# Side-chain preferences at a nanobody–hemerythrin interface

The target is hemerythrin from Bilateria, possibly a single domain of the protein.

Target sequence: MGKHAIPEPYKWNDSFQVFYDSIDKQHQGLFDGVFAVEKAPGDGGKLAALVKIVGDHFSAEEAMMTAKNYPAFSDHKAKHDEFLGTIKGLSAPVDGKTVDFAKDWLVNHIKEIDFGYKGKL

Starting nanobody binder, numbered sequentially like the target: QVKLEESGGGSVQAGGSLRLSCAASGHTSKFAYMGWFRQVPGKEREGVARIITGINKTWYADSVRDRFTISQDNAKNTVYLQMNSLKLEDTAIYYCTLAYYGGSFRRQDWSVWGQGTQVTVSS

Predicted structure:
């Protein structure tokens, strides 16, 4: 697992706040999407929904960064592109190691990468 | 503190094969972003192959696709680079590397580097 503890049950909480209402709401949806795949790994519909909400969230977050000329935008986008490409390549059933990876990625991406834009967007 | 140790470099004739190994110590995470870069003297390091260990997701530079394979040992913090059909242009120092929070083929994404192992391909 990465640097930060994975919440159990897997759900967004106030320790993940970046203090932009739209982004914090989108992050809550990402936690719910990963949890839905965990509970129903054979459900291709839940996997497809996760891929869509991740892609939509990354696009929205990146647009806020470019609007402000955020200095670390290109580094941040590279991490988004890698994760999105990884989950787009998945098929149901999603194995437990891959679910654990997605859970770990989201927690650490928010706290180690997204926290960098607090107060700057 | 993560340390990376490469082995398996050497000399081989064109068309031959080599297998490089990279052992990571001090890393306890179930998932790691690891990869191989190479460097020809006077040029920048370039990405060759990368892997997310634990889920075995891999990427390759176009110049090595279908000739090189990156893989991991299931129980170890060790990755391998199997290099087949070697060409003269594959001659370089090969560096194992690790990223903490994800990486691409951009050199700047990678935080920990091995000392490098020489691969020399001759005609």

Nothing here is measured in a laboratory: the structures are predicted, and each outcome is a model's assessment of the interface.

## CDR3 and CDR1

Trial 1 introduces Y101->F and R106->L into the binder's CDR3, and the modelled interface deteriorates sharply. In the starting design, Y101 lies against target K79, E112 and I113 and hydrogen-bonds to E112, while R106 forms a hydrogen bond with target S74 and a salt bridge with D75. Neither replacement can make these polar bonds. That may explain the loss, but the variant cannot be placed reliably on the target.

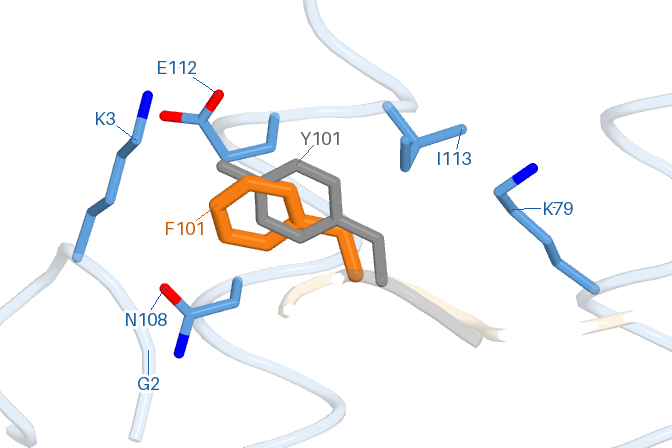
Binder Y101->F near target K79, E112 and I113, with the old side chain gray, the new one orange and target residues blue. The close-ups each come from a single predicted structure, whose polar contacts are dashed; a bond that most other predictions lack is treated as absent in the text.

Trial 2, again from the starting design, combines F31->K in CDR1 with G102->A in CDR3, for a large predicted loss. Binder F31 originally rests on target D100, F101 and D104, whereas G102 only grazes K79 and E82. Lysine gives up an aromatic surface and alanine restricts the backbone, but with no dependable model of the complex, either could be responsible.

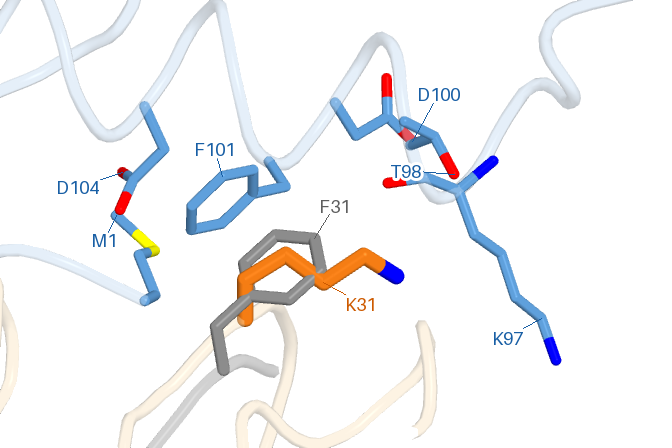
Binder F31->K near target D100, F101 and D104.

In trial 3, Y101->L with R106->T underperforms the starting design by a wide margin in silico. Binder L101 packs against target N108, E112 and I113 and makes a backbone hydrogen bond to W105, but tyrosine's bond to E112 and its contact with K79 disappear. The short, neutral T106 has no lasting contact. Hydrophobic packing apparently fails to replace the lost polar bonds.

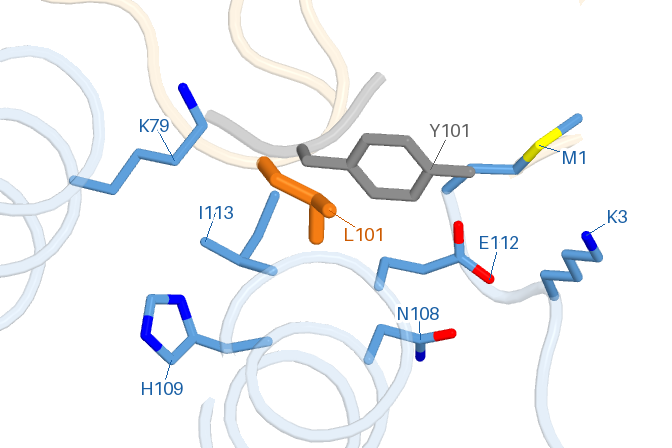
Binder Y101->L near target K79, N108, E112 and I113.

Trial 4 pairs S29->W with K30->L in CDR1 and is expected to reduce affinity. Tryptophan spreads over target M1, G2 and K3, but loses serine's hydrogen bond to the M1 backbone. Leucine merely brushes M1 and cannot keep lysine's salt bridge with target D100, while binder Y33 leaves target F101. Covering more of the target's N-terminus seems a poor exchange.

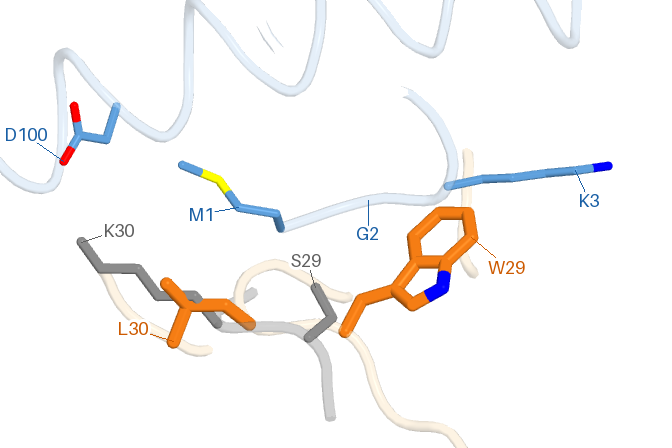
Binder S29->W and K30->L near target M1, G2, K3 and D100.

The mutations of trial 5, F31->I and Y101->H, are computed to be unfavorable. Binder I31 touches only target F101, and H101 keeps K79 and I113 without reaching E112. The binder also loses the K30 salt bridge to target D100, Y33 packing on E82 and the R106 hydrogen bond to S74. The smaller side chains may loosen the fit well beyond their own sites.

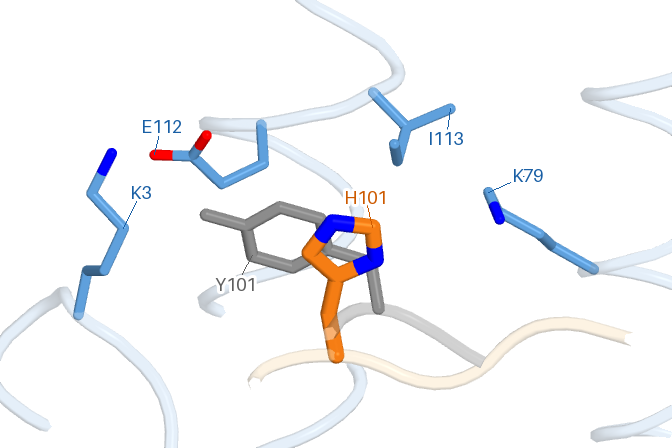
Binder Y101->H near target K79, E112 and I113.

## The helix bearing target F101 and its surroundings

Trial 6 introduces A32->Y in CDR1 and G54->V in CDR2, and the modelled interface improves. Where alanine had no stable contact, binder Y32 covers target D100, F101 and D104 and hydrogen-bonds to D104. Glycine only skimmed target K97, but V54 packs against both K97 and F101. A ring with a hydroxyl suits this mixed aromatic and acidic patch, and valine adds nonpolar surface beside it, although their contributions cannot be separated here.

The binder also shifts. Its K30 switches salt bridge from target D100 to D104, its F31 leaves D100 and F101 and rests on M1, and its I55 meets T86. Both mutations are carried forward in the best design so far.

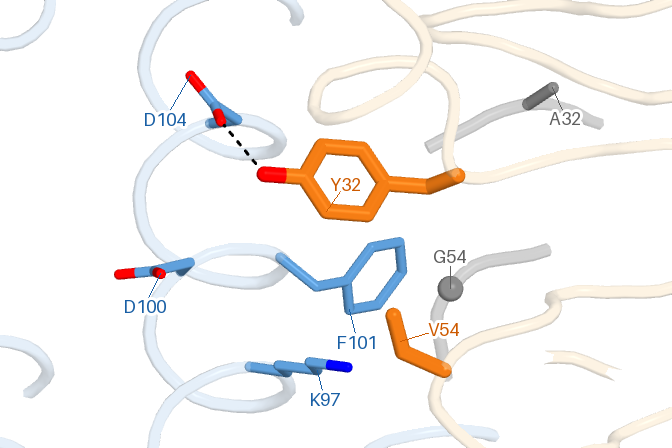
Binder A32->Y and G54->V near target K97, D100, F101 and D104.

Trial 7 adds K30->R and Y101->P to this design, and is expected to reduce affinity greatly. Arginine preserves the salt bridge with target D104, trading M1 and G2 for I6 and a hydrogen bond to the H4 backbone. Binder Y101, which in the shifted pose spans target K79, W105, N108, H109 and I113 and hydrogen-bonds to H109, gives way to a proline touching only N108. Binder Y32, W59 and Y100 also lose contacts. Proline looks the likelier cause, though this pair cannot establish it.

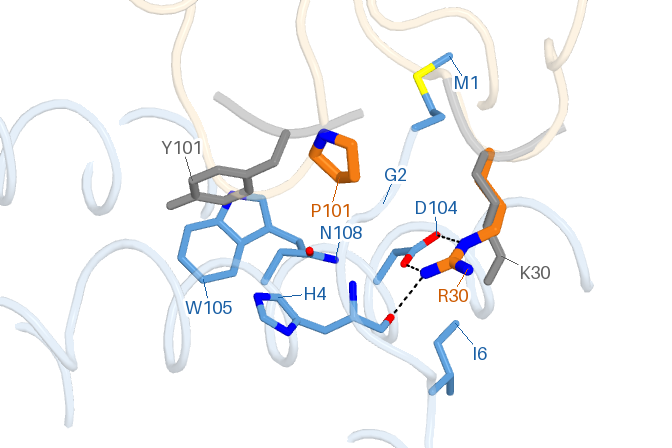
Binder K30->R and Y101->P near target H4, I6, D104, W105 and N108.

With K57->L in CDR2 and Y100->F in CDR3, trial 8 falls far below the best design so far in silico. Binder position 57 hardly touches target T86 with either side chain. Binder Y100, however, packs on target G2, K3 and N108 and hydrogen-bonds to E112, whereas F100 holds no steady contact. The pose moves: binder F31 returns to target D100, F101 and D104, and K30 loses its salt bridge. The missing hydroxyl may have helped set the orientation, but K57->L cannot be excluded.

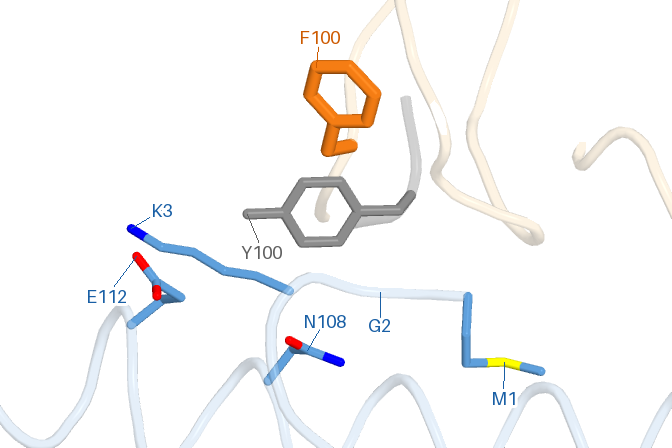
Binder Y100->F near target G2, K3, N108 and E112.

Trial 9 makes the single mutation Y32->N, which is computed to be strongly unfavorable. Asparagine still hydrogen-bonds to target D104 but loses the ring's packing on D100, F101 and D104. Binder K30 separates from target D104, and binder Y100 from N108. The hydrogen bond alone therefore seems insufficient, and the aromatic surface probably steadies neighboring contacts.

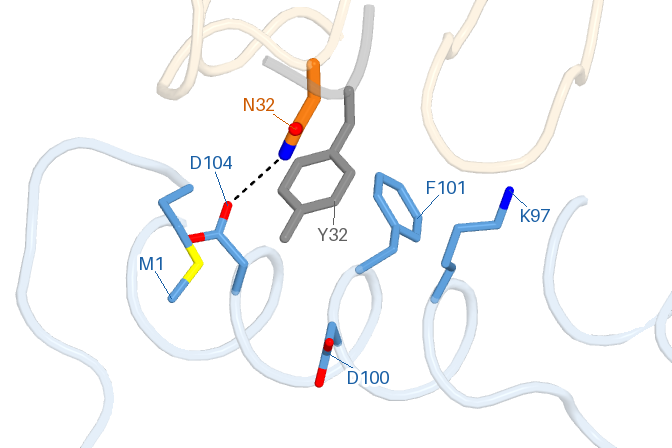
Binder Y32->N near target D100, F101 and D104.

For F31->L with V54->L in trial 10, the prediction is a large loss. Binder L31 retains only a glancing contact with target M1, while L54 adds target D100 to valine's K97 and F101. Binder Y32 meanwhile loses D100, and binder Y100 loses target N108 and E112. The longer side chain at 54 may crowd Y32, so its extra contact need not be a benefit.

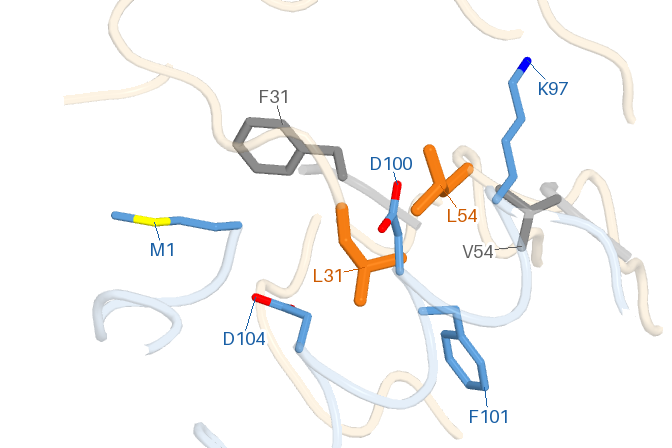
Binder V54->L and F31->L near target M1, K97, D100 and F101.

## The edges of the site: target M1, K79 and T86

Trial 11 changes CDR1 through F31->Y and Y33->Q, and the modelled interface deteriorates severely. Beforehand, binder F31 lies on target M1 and binder Y33 on target F101. Both replacements are more polar, and glutamine removes a ring from a hydrophobic contact. This is a plausible cost, but no trustworthy pose emerges to show it.

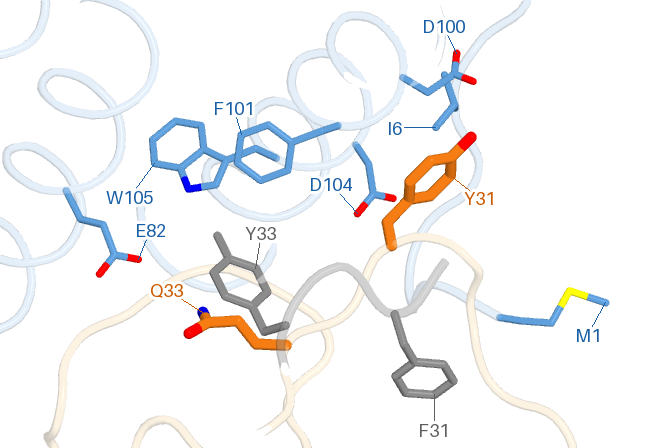
Binder F31->Y and Y33->Q near target M1 and F101.

In trial 12, F31->S with D109->L is expected to lower affinity substantially. Serine offers little surface to target M1, and leucine cannot form the salt bridge that D109, in the binder's CDR3, makes with target K79. The variant's position is too uncertain to tell which change matters more.

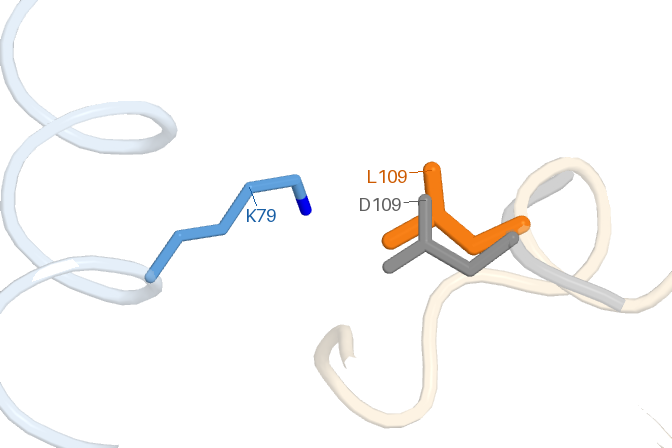
Binder D109->L near target K79, with the variant laid onto the earlier design's pose.

Trial 13 applies Y101->P alone and gives a large predicted loss. As in trial 7, proline touches only target N108, abandoning tyrosine's broad packing and its hydrogen bond to H109. Binder K30, Y32 and Y100 lose contacts with target D104, D100 and E112, respectively. Proline thus suffices for a loss of this kind without K30->R, probably because it removes the aromatic surface and constrains the loop.

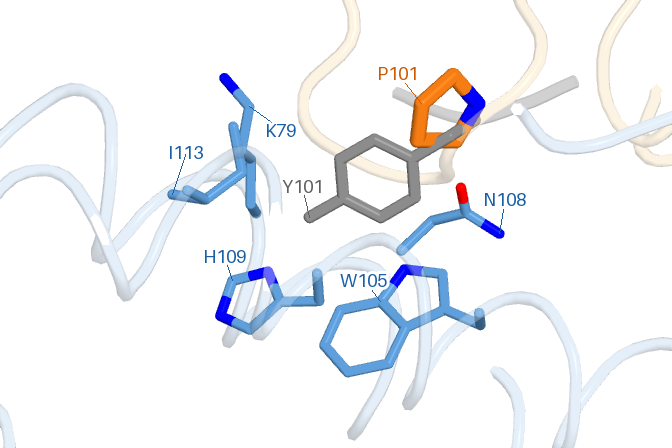
Binder Y101->P near target K79, W105, N108, H109 and I113.

The CDR2 pair in trial 14, I55->W and K57->L, underperforms heavily in silico. Binder I55 sits against target T86, and K57 lightly touches G85 and T86. Tryptophan may be too bulky here, but the complex is not modelled with confidence, and K57->L also accompanied the loss in trial 8.

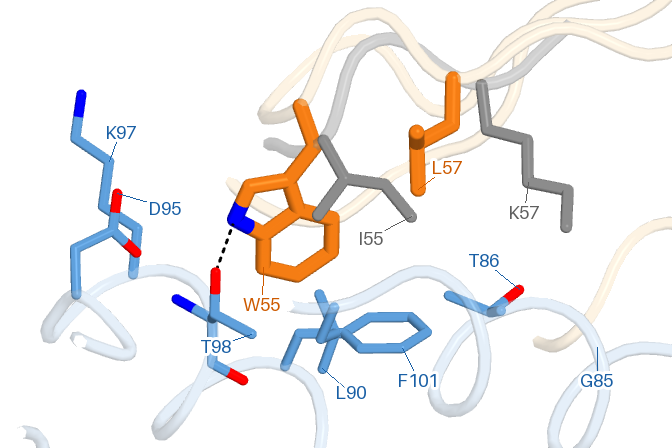
Binder I55->W and K57->L near target G85, T86 and L90.

Trial 15 isolates F31->L, which is computed to be unfavorable. Leucine loses target M1. Although binder I52 gains target E82 and binder Y101 gains E112, the Y32 and Y100 contacts lost in trial 10 disappear again. Those changes therefore do not require V54->L, and the F31 ring may help position the loops. The loss is milder than in trial 10, suggesting that V54->L added a cost of its own.

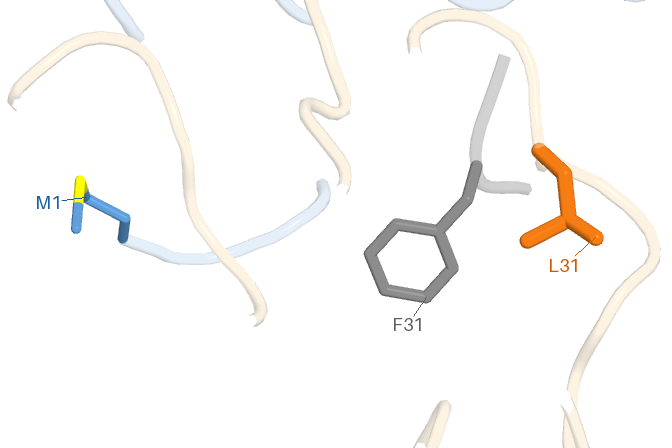
Binder F31->L near target M1.

Trial 16 makes the CDR2 mutation I55->V and yields a predicted gain. Valine keeps isoleucine's packing on target T86, and binder I52 gains contact with target E82. The shorter side chain may let the loop settle closer, though the contacts explain this only in part. The mutation is retained.

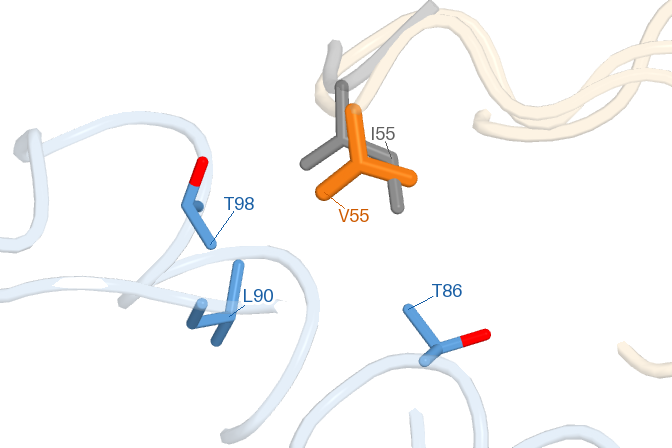
Binder I55->V near target T86, L90 and T98.

## The interface as a whole

The best design overall carries A32->Y, G54->V and I55->V. It far outperforms the starting design in silico, and its interface is predicted with confidence.

Final binder sequence: QVKLEESGGGSVQAGGSLRLSCAASGHTSKFYYMGWFRQVPGKEREGVARIITVVNKTWYADSVRDRFTISQDNAKNTVYLQMNSLKLEDTAIYYCTLAYYGGSFRRQDWSVWGQGTQVTVSS

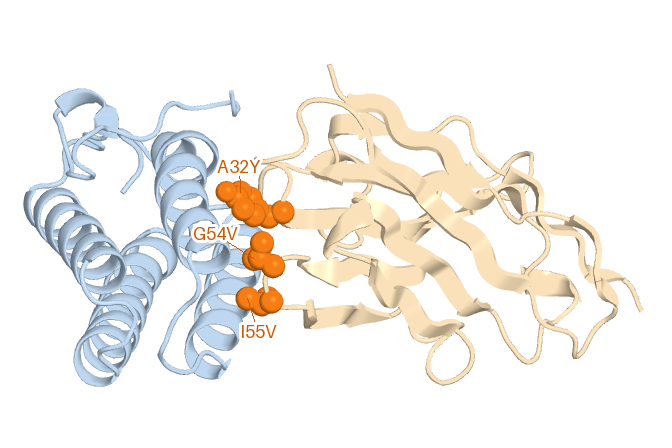
The whole final complex, with the target pale blue, the binder pale orange and side chains that differ from the start as orange spheres.

The predictions favor two tyrosines at the center of the binder's interface. Y32 covers target D100, F101 and D104, hydrogen-bonding to the D100 backbone and to D104. Y101 spans target K79, W105, N108, H109 and I113, hydrogen-bonding to H109. Single mutations support both, and warn against asparagine at 32 and proline at 101. Binder Y33, I52 and V54 complete the nonpolar cover on target F101, with compact valines preferred at 54 and at 55, which faces target T86.

Around this core, the models favor complementary charges: binder K30 with target D104, R50 with E82, R106 with D75 and D109 with K79. Their individual worth is uncertain, since R50 is never varied and the others change only in pairs. Binder F31 is best kept despite its peripheral position. The same probably holds for Y100, which finally rests on target K3, and K57, which hydrogen-bonds to the target G85 backbone.

The predictions argue against shrinking the aromatic residues, replacing charged partners with hydrophobic ones, or adding bulk to CDR2 beyond valine at 54 and 55.